The target is the SCP2 domain-containing protein from Candidatus Lokiarchaeota archaeon.

Target sequence: MVVELNMKENEKQNLYETFNAVIESIIKEKKGMKKYETLLNDFDARINMGLQISEDYYFWLNLVGKDGEFELSRGRLDECDLEIKAAPEDLMYFSNGENSVLHMVLKKNQFGDRKLRFSKGTTGYNLGLLLKLPKILVLD

Starting binder sequence: SDEKYEEYLKEFERLKEELAKKRGADDPVVKILSAFGEFVEKFNREPAIKILEKLINFLESLLESD

In silico complex, binder last:
């Protein structure tokens, strides 16, 4: 029923545009705050984001930050610095501050998978990036 | 702008309720939309209006498919 969400191209584009609006809004809000200025300006990474729609289907996005600019695009990059997987609703509860990082990595979603999973990028794990990403994506 | 926010929020909730009646309240897509709605309420009104517009478009696309 929801194995691949069976989304038409317009529906996939709408999901992407909604996530993009969320991410842009969070980053814009934080750009107005002194405490995030260095973090955002110095963030230089490519993040693959697998949105788990069903047990076996992921809708892939990527977030690329460089020189204080961030761009969310559809697709899974062949080369990335970090890859994450999560159900879209769990990412929203993470971004709105309801779910801590610890909750996300320890608890399971409705499909039986941990709510947030990390995979290495093409160059291995970047511990600094793992610590920085929540600071960018979680609304203050 | 607060009037626009309230208008869009009402339309989002109406369309979400319509989808939930067709698919069930526990439908995975309905759950995704509910999480977006809860997130939206934590923003300033201008970003919230932008996100709600996208959510309304998304819901209309889903309801058209049904």
């Amino acid at each position: 029923m929801v194995v691949e969400l069976n989304m038409k191209e317009n529906e996939k584009q709408n999901l992407y545009e909604t996530f993009n609006a969320v991410i842009e809004s969070i980053i814009k809000e934080k750009k107005g705050m002194k405490k995030y200025e260095t973090l955002l300006n110095d963030f230089d990474a490519r993040i693959n984001m697998g949105l788990q729609i069903s047990e076996d289907y992921y809708f892939w996005l990527n977030l690329v930050g460089k020189d204080g600019e961030f761009e969310l695009s559809r697709g899974r990059l062949d080369e990335c610095d970090l890859e994450i997987k999560a159900a879209p609703e769990d990412l929203m509860y993470f971004s709105n501050g309801e779910n801590s990082v610890l909750h996300m990595v320890l608890k399971k979603n409705q499909f039986g998978d941990r709510k947030l999973r990390f995979s290495k990028g093409t160059t291995g794990y970047n511990l600094g990036l793992l610590l920085k990403l929540p600071k960018i994506l979680v609304l203050d | 702008s607060d009037e626009k926010y309230e208008e869009y929020l009402k339309e989002f909730e109406r369309l979400k309720e319509e989808l939930a009646k067709k698919r069930g309240a526990d439908d995975p897509v309905v759950k995704i939309l509910s999480a977006f709605g809860e997130f939206v309420e934590k923003f300033n009104r201008e970003p919230a209006i932008k996100i709600l517009e996208k959510l309304i478009n998304f819901l209309e696309s889903l309801l058209e498919s049904d």

No laboratory data enter into what follows: the structures are computed models, and every effect on binding is a computational prediction.

The first variant carries the swap Ala35 to Gly, in helix 2 of the binder, and it ranks worse than the starting design. Ala35 rests against the target's Glu89, Met92 and Tyr93, and glycine, with no side chain, leaves only faint contact with all three. The likely reason is the loss of that small nonpolar contact. The starting design remains the current lead.

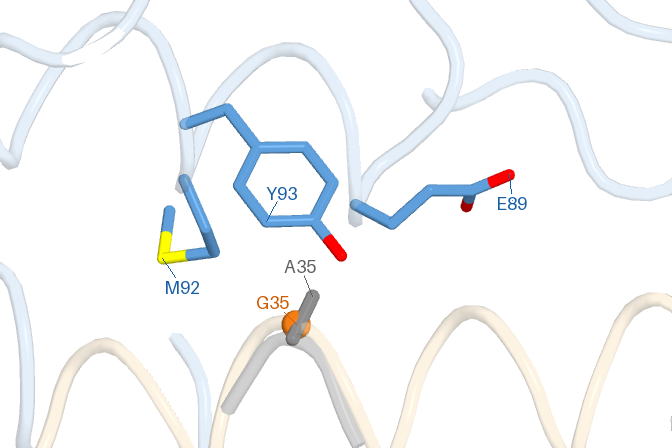
Ala35 to Gly beside the target's Glu89, Met92 and Tyr93, with the old side chain in gray, the new residue in orange and the target's residues in blue. Dashes in these pictures mark polar contacts in a single prediction; the discussion ignores those that don't recur across predictions.

Phe58 to Val, in helix 3, is predicted to be strongly harmful. In the lead, the Phe58 ring lies against the target's Asn14 and Leu15. The model cannot place Val58 reliably, so its contacts are unknown. Valine is much smaller and has no ring, which probably leaves Leu15 poorly covered. The starting design stays in place.

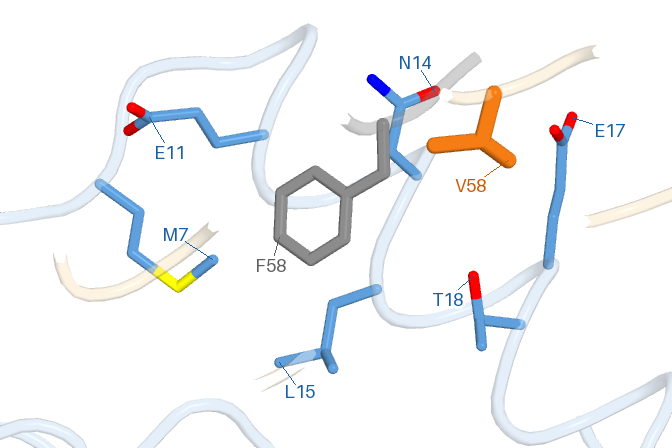
Phe58 to Val, shown with the target's Glu11, Asn14, Leu15 and Thr18.

With Ile32 to Asn, in helix 2, predicted affinity is far lower. Ile32 sits against the target's Pro88, one nonpolar side chain on another. The modelled position of Asn32 is too uncertain to read contacts from. A polar amide is a poor match for proline's nonpolar surface, and that mismatch may account for the drop. The lead does not change.

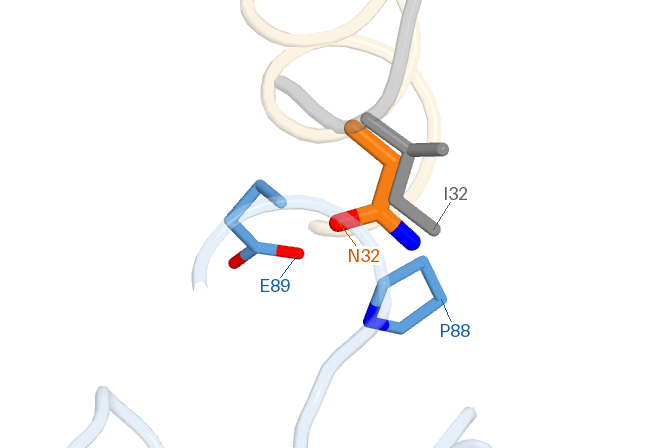
Ile32 to Asn near the target's Pro88 and Glu89.

Lys42 to Gln, near the end of helix 2, ranks much worse. Lys42 lies along the target's Asn96, whereas Gln42 turns to the target's Leu139 instead. The swap removes a positive charge and shortens the side chain, either of which could matter. Still, Lys42 makes no salt bridge in the lead, so the contacts do not fully explain so large a fall. The starting design is kept.

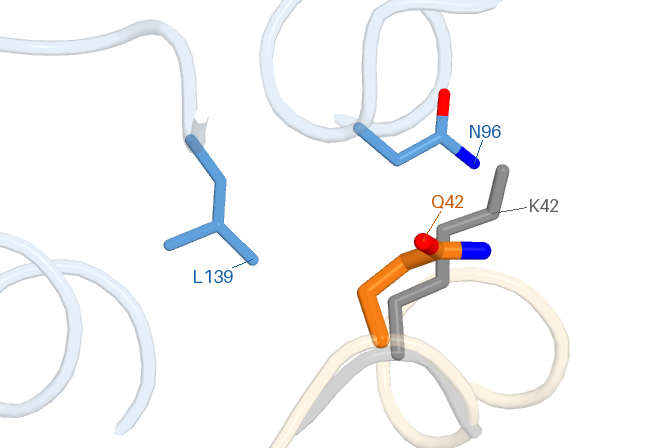
Lys42 to Gln, with the target's Asn96 and Leu139.

In the next variant, Pro47 to Lys at the start of helix 3, predicted binding is much weaker. Pro47 comes only marginally near the target's Ser25. Lys47 forms a salt bridge with the target's Glu29, and the binder's Lys42 also picks up contact with the target's Leu139. On paper these are gains, so the contacts do not explain the result. An added salt bridge is evidently no guarantee of a better prediction. The lead still stands unchanged.

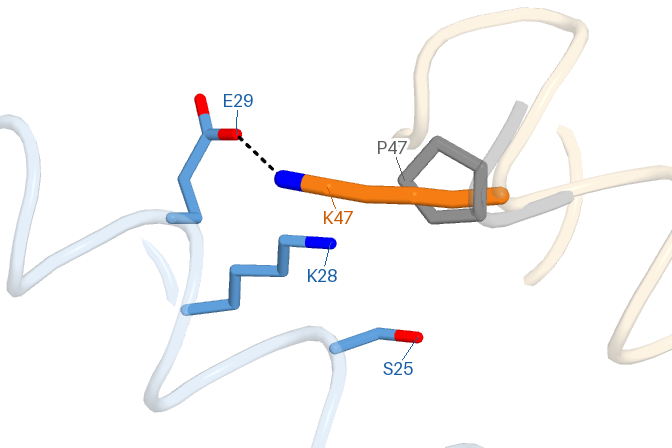
Pro47 to Lys close to the target's Ser25, Lys28 and Glu29.

Phe43 to Leu, in the loop between helices 2 and 3, ranks better, and this variant becomes the current lead. Phe43 touches the target's Ser25, Ile26 and Leu139; Leu43 keeps only Leu139. Elsewhere, the binder's Glu38 gains an H-bond to the target's Tyr93, and Lys42 gains one to the backbone of the target's Asn96. A smaller nonpolar side chain appears to be enough here, and the new H-bonds may contribute.

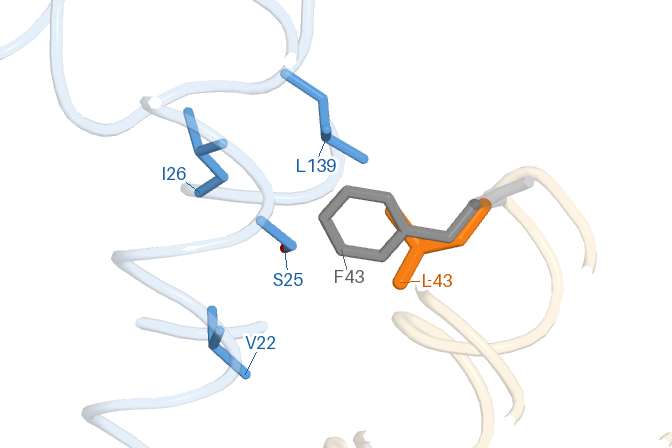
Phe43 to Leu, with the target's Val22, Ser25, Ile26 and Leu139.

Ile51 to Met, in helix 3, is tried on this new lead and is predicted to be strongly harmful. Both side chains lie against the target's Ala21 and Val22. Around them, Lys54 of the binder gains contact with Ala21, while Glu38 loses its H-bond to the target's Tyr93. Methionine is longer and more flexible than isoleucine, so it may settle less well, but the contacts alone do not account for the size of the loss. Leu43 is carried on with Ile51 intact.

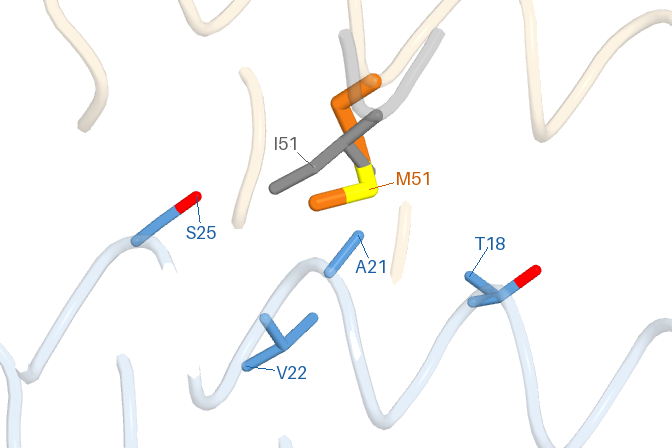
Ile51 to Met, shown against the target's Thr18, Ala21, Val22 and Ser25.

Leu62 to Phe, near the end of helix 3, gives lower predicted affinity. Leucine and phenylalanine both touch the target's Glu11, so the larger ring brings no new partner. The neighboring Ser61 of the binder also loses an H-bond to the target's Asn10. One reading is that extra nonpolar bulk has little to gain beside a charged glutamate. The lead keeps Leu62.

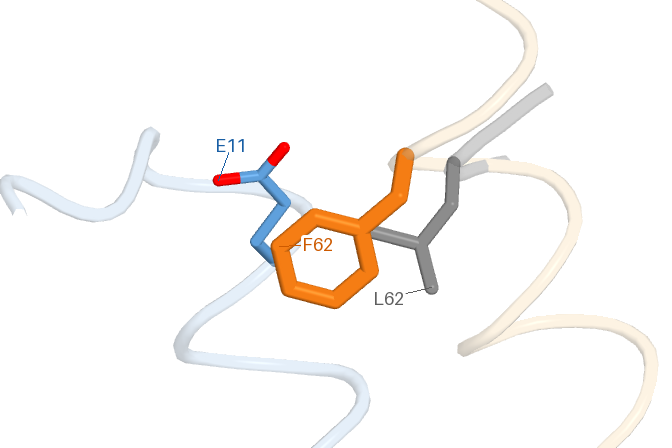
Leu62 to Phe beside the target's Glu11.

Ala35 to Arg returns to the position where glycine was tried, and it ranks much worse than the lead. Arg35 still touches the target's Glu89, Met92 and Tyr93, and adds a salt bridge with Glu89 and an H-bond to Tyr93. Lys31 and Ile32 of the binder gain contacts too, but Glu38 loses its contact and H-bond with Tyr93, and Phe39 loses the target's Ser95. Arginine is far larger than alanine, and the disturbance around it may outweigh its own polar contacts. Ala35 stays.

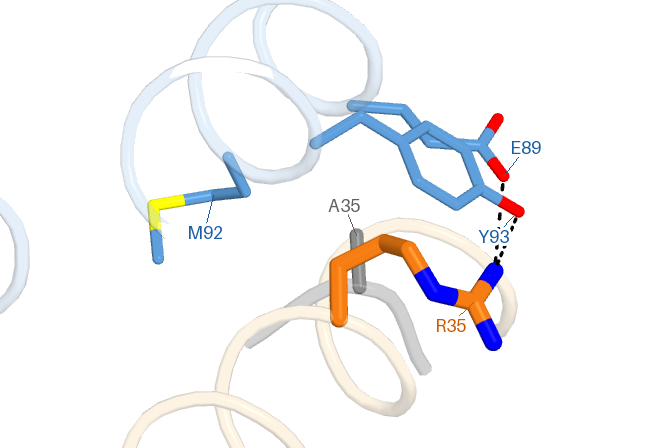
Ala35 to Arg, with the target's Glu89, Met92 and Tyr93.

For Phe58 to Lys, predicted binding is much weaker. In the current lead, Phe58 covers the target's Glu11, Asn14 and Leu15. Lys58, like Val58 earlier, has no dependable modelled position. Glutamates lie nearby on the target, yet a positive charge does not rescue the variant. The loss of the aromatic ring is the reason that fits both swaps. The lead remains the Leu43 variant.

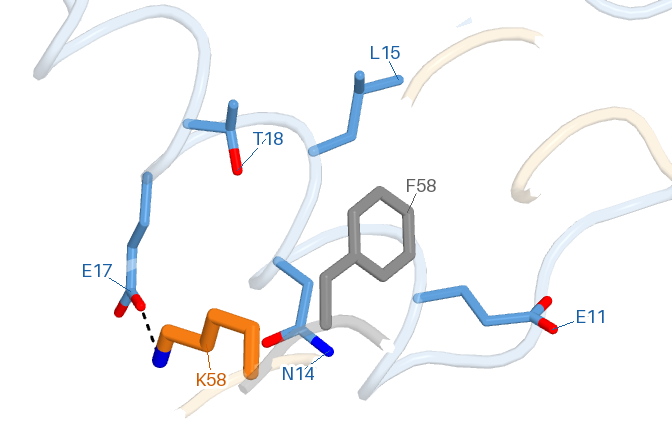
Phe58 to Lys near the target's Glu11, Asn14, Leu15, Glu17 and Thr18.

Ser61 to Thr, in helix 3, is predicted to be harmless, ranking about level with the lead. Ser61 makes an H-bond to the target's Asn10; Thr61 gives that up and rests against the same residue. The H-bond therefore seems to add little to the prediction, and its loss is unlikely to be the main trouble with Phe62. With no clear gain, Ser61 is retained.

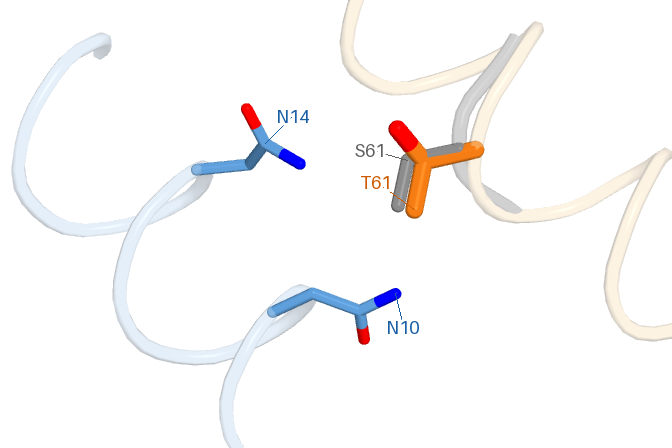
Ser61 to Thr, shown with the target's Asn10 and Asn14.

Phe58 to Trp ranks better, and the variant with both Leu43 and Trp58 becomes the current lead. Trp58 holds on to the target's Asn14 and Leu15, gives up Glu11 and reaches Thr18. Lys54 of the binder gains contact with the target's Ala21, while Glu38 loses its H-bond to Tyr93. The larger aromatic surface is a plausible reason for the gain, and it agrees with the poor showing of valine and lysine at this position.

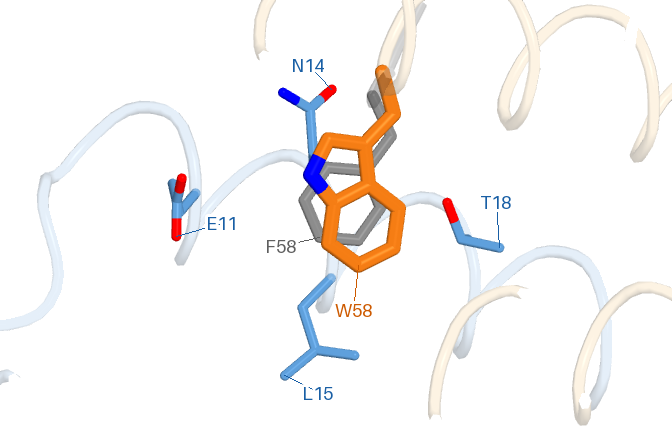
Phe58 to Trp, with the target's Glu11, Asn14, Leu15 and Thr18.

Phe36 to Ile, in the middle of helix 2, lowers predicted affinity. Phe36 touches the target's Leu15, Thr18, Phe19, Val22 and Met92, and Ile36 reaches only Thr18 and Met92. The binder's Leu55 also loses Thr18, though Glu38 regains its H-bond to the target's Tyr93. Isoleucine is probably too small to cover this broad, mostly nonpolar patch. Phe36 is kept in the lead.

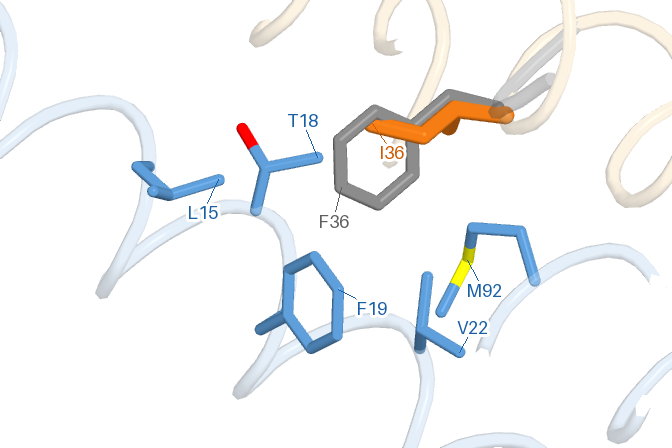
Phe36 to Ile among the target's Leu15, Thr18, Phe19, Val22 and Met92.

Lys50 to Arg, in helix 3, makes no real difference to the ranking. Lys50 forms a salt bridge with the target's Glu24. Arg50 loses it and sits near the target's Lys28, where two positive charges should repel each other. Since the prediction barely moves, that salt bridge probably contributes little. The lead passes on with Lys50.

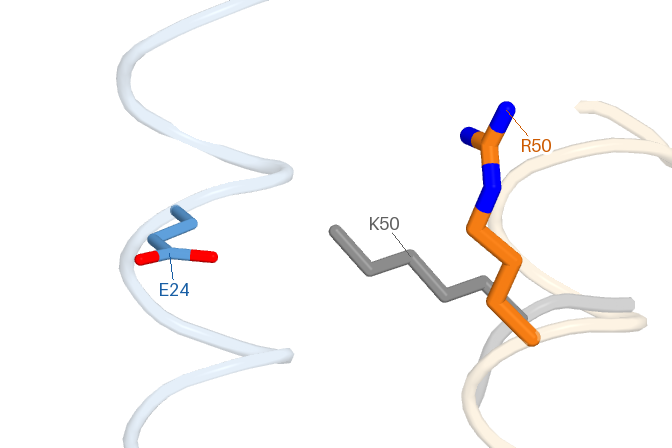
Lys50 to Arg near the target's Glu24.

Phe39 to Thr, in helix 2, is predicted to be helpful, and the variant becomes the current lead, now with Leu43, Trp58 and Thr39. Phe39 touches the target's Val22, Ile26, Ser95, Asn96 and Leu139. Thr39 covers less, meeting Met92 and Asn96, but its side chain makes H-bonds to Asn96 and to the backbone of Met92. Pro47 of the binder also gains contact with the target's Ser25. A small side chain that can form H-bonds seems to suit this more polar spot.

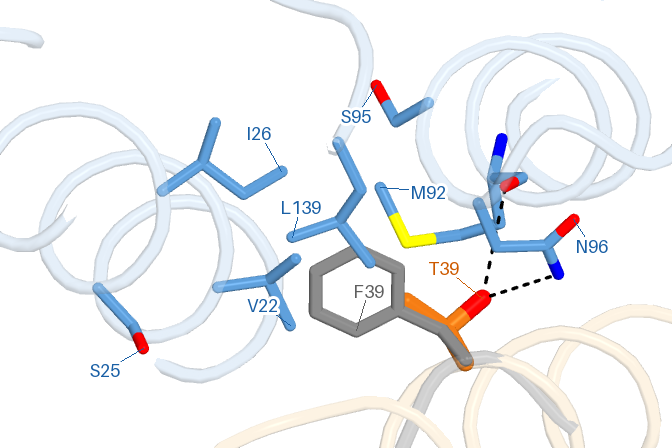
Phe39 to Thr, with the target's Val22, Ile26, Met92, Ser95, Asn96 and Leu139.

Ala35 to Val, tested on the Thr39 lead, ranks worse. Val35 touches the same Glu89, Met92 and Tyr93 of the target as alanine does. The binder's Glu38 gains an H-bond to Tyr93 and Thr39 gains contact with Val22, but Thr39 loses its H-bond to the backbone of Met92. Even modest extra bulk may crowd this position, and the lost H-bond may add to the cost. Ala35 remains in the lead.

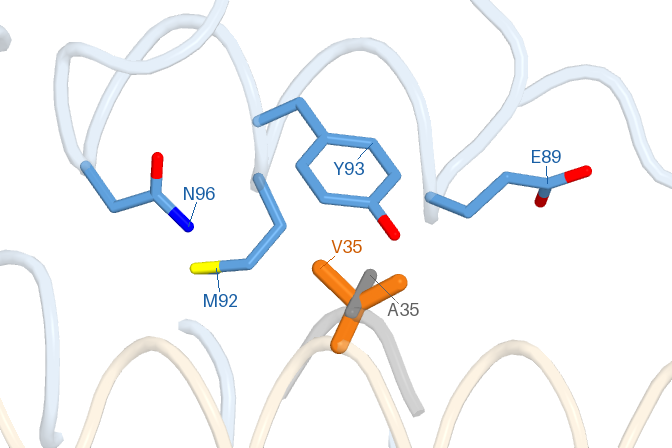
Ala35 to Val, shown with the target's Glu89, Met92, Tyr93 and Asn96.

In the variant with Thr39 to Ala, predicted binding is weaker. Ala39 loses both of threonine's H-bonds and comes only loosely near the target's Met92 and Asn96. Leu43 of the binder gains contact with the target's Ser25. The simplest inference is that threonine's value lies partly in its hydroxyl group and not just in being smaller than phenylalanine. The lead holds on to Thr39.

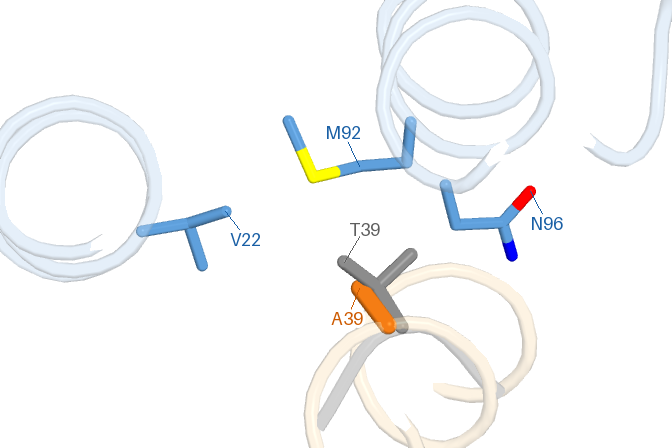
Thr39 to Ala near the target's Val22, Met92 and Asn96.

Ile51 to Val is predicted to be harmless, leaving the ranking essentially level. Val51 lies against the target's Ala21 and Val22, exactly as Ile51 does. The two side chains are both branched and nonpolar, differing by a single carbon, which fits so small an effect. It also sets them apart from the flexible methionine tried here before. The lead continues with Ile51.

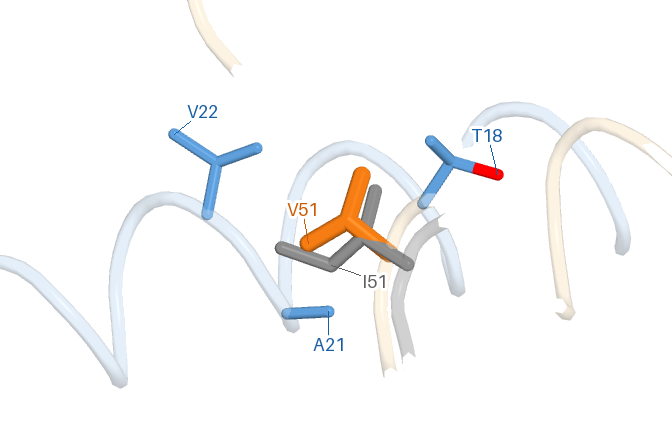
Ile51 to Val, with the target's Thr18, Ala21 and Val22.

Phe36 to Tyr ranks worse than the lead. Tyr36 makes H-bonds to the target's Thr18 and to the backbone of its Phe19, and keeps contact with Thr18, Phe19, Val22 and Met92, but it loses Leu15. The binder's Thr39 also loses its H-bond to the backbone of Met92. Adding a polar hydroxyl in a largely nonpolar patch may cost more than the new H-bonds return. Phe36 stays, and the lead is unchanged.

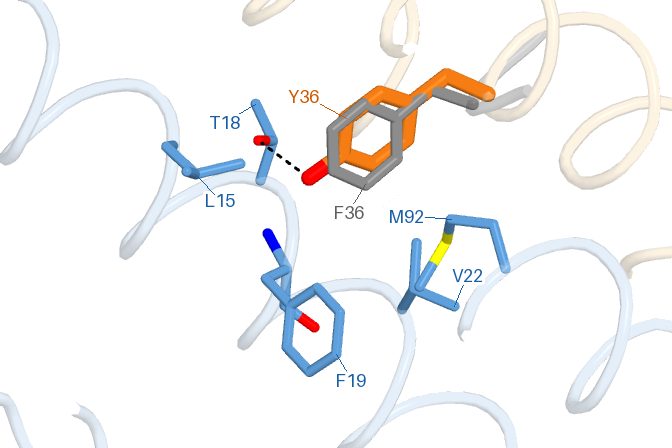
Phe36 to Tyr, shown with the target's Leu15, Thr18, Phe19, Val22 and Met92.

The overall best is therefore the variant with Phe43 to Leu, Phe58 to Trp and Phe39 to Thr, which ranks far better than the starting design.

Final binder sequence: SDEKYEEYLKEFERLKEELAKKRGADDPVVKILSAFGETVEKLNREPAIKILEKLINWLESLLESD

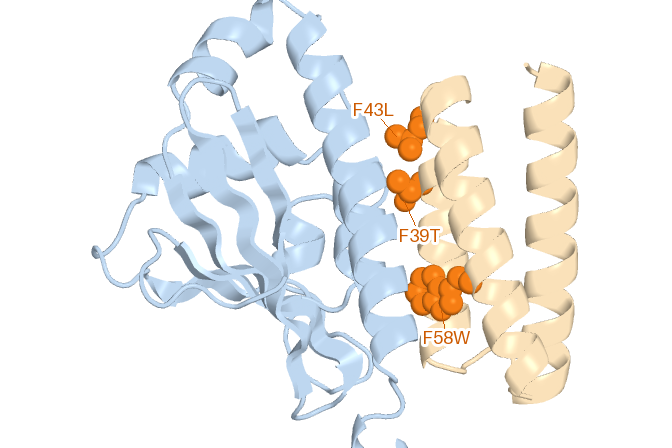
The whole final complex, with the target in pale blue, the binder in pale orange and the side chains that differ from the start as orange spheres.

For this target, the predictions favor a binder that sets two aromatic side chains on the nonpolar surface around Leu15. Position 58 wants a large ring, with tryptophan ahead of phenylalanine and both valine and lysine far behind. Position 36 wants phenylalanine, since isoleucine covers too little and tyrosine's added hydroxyl does not pay. Position 51, facing the target's Ala21 and Val22, accepts isoleucine or valine but not methionine.

Nearer the target's Met92 and Asn96, smaller side chains do better. Position 35 should stay alanine: glycine, valine and arginine all rank lower. Position 39 favors threonine, whose H-bonds probably matter, because alanine falls behind. Leucine is preferred to phenylalanine at 43, and leucine to phenylalanine at 62. Ile32, Lys42 and Pro47 are best left alone, though each rests on a single swap, and the reasons at 42 and 47 are unclear.

Avoid polar replacements where the binder meets nonpolar surface, and avoid adding bulk at position 35. Do not count on a new salt bridge or H-bond to improve a design: Lys47, Arg35 and Tyr36 all gain such contacts and still rank worse. Positions 50 and 61 tolerate the conservative swaps tried, so they offer some freedom but little expected gain.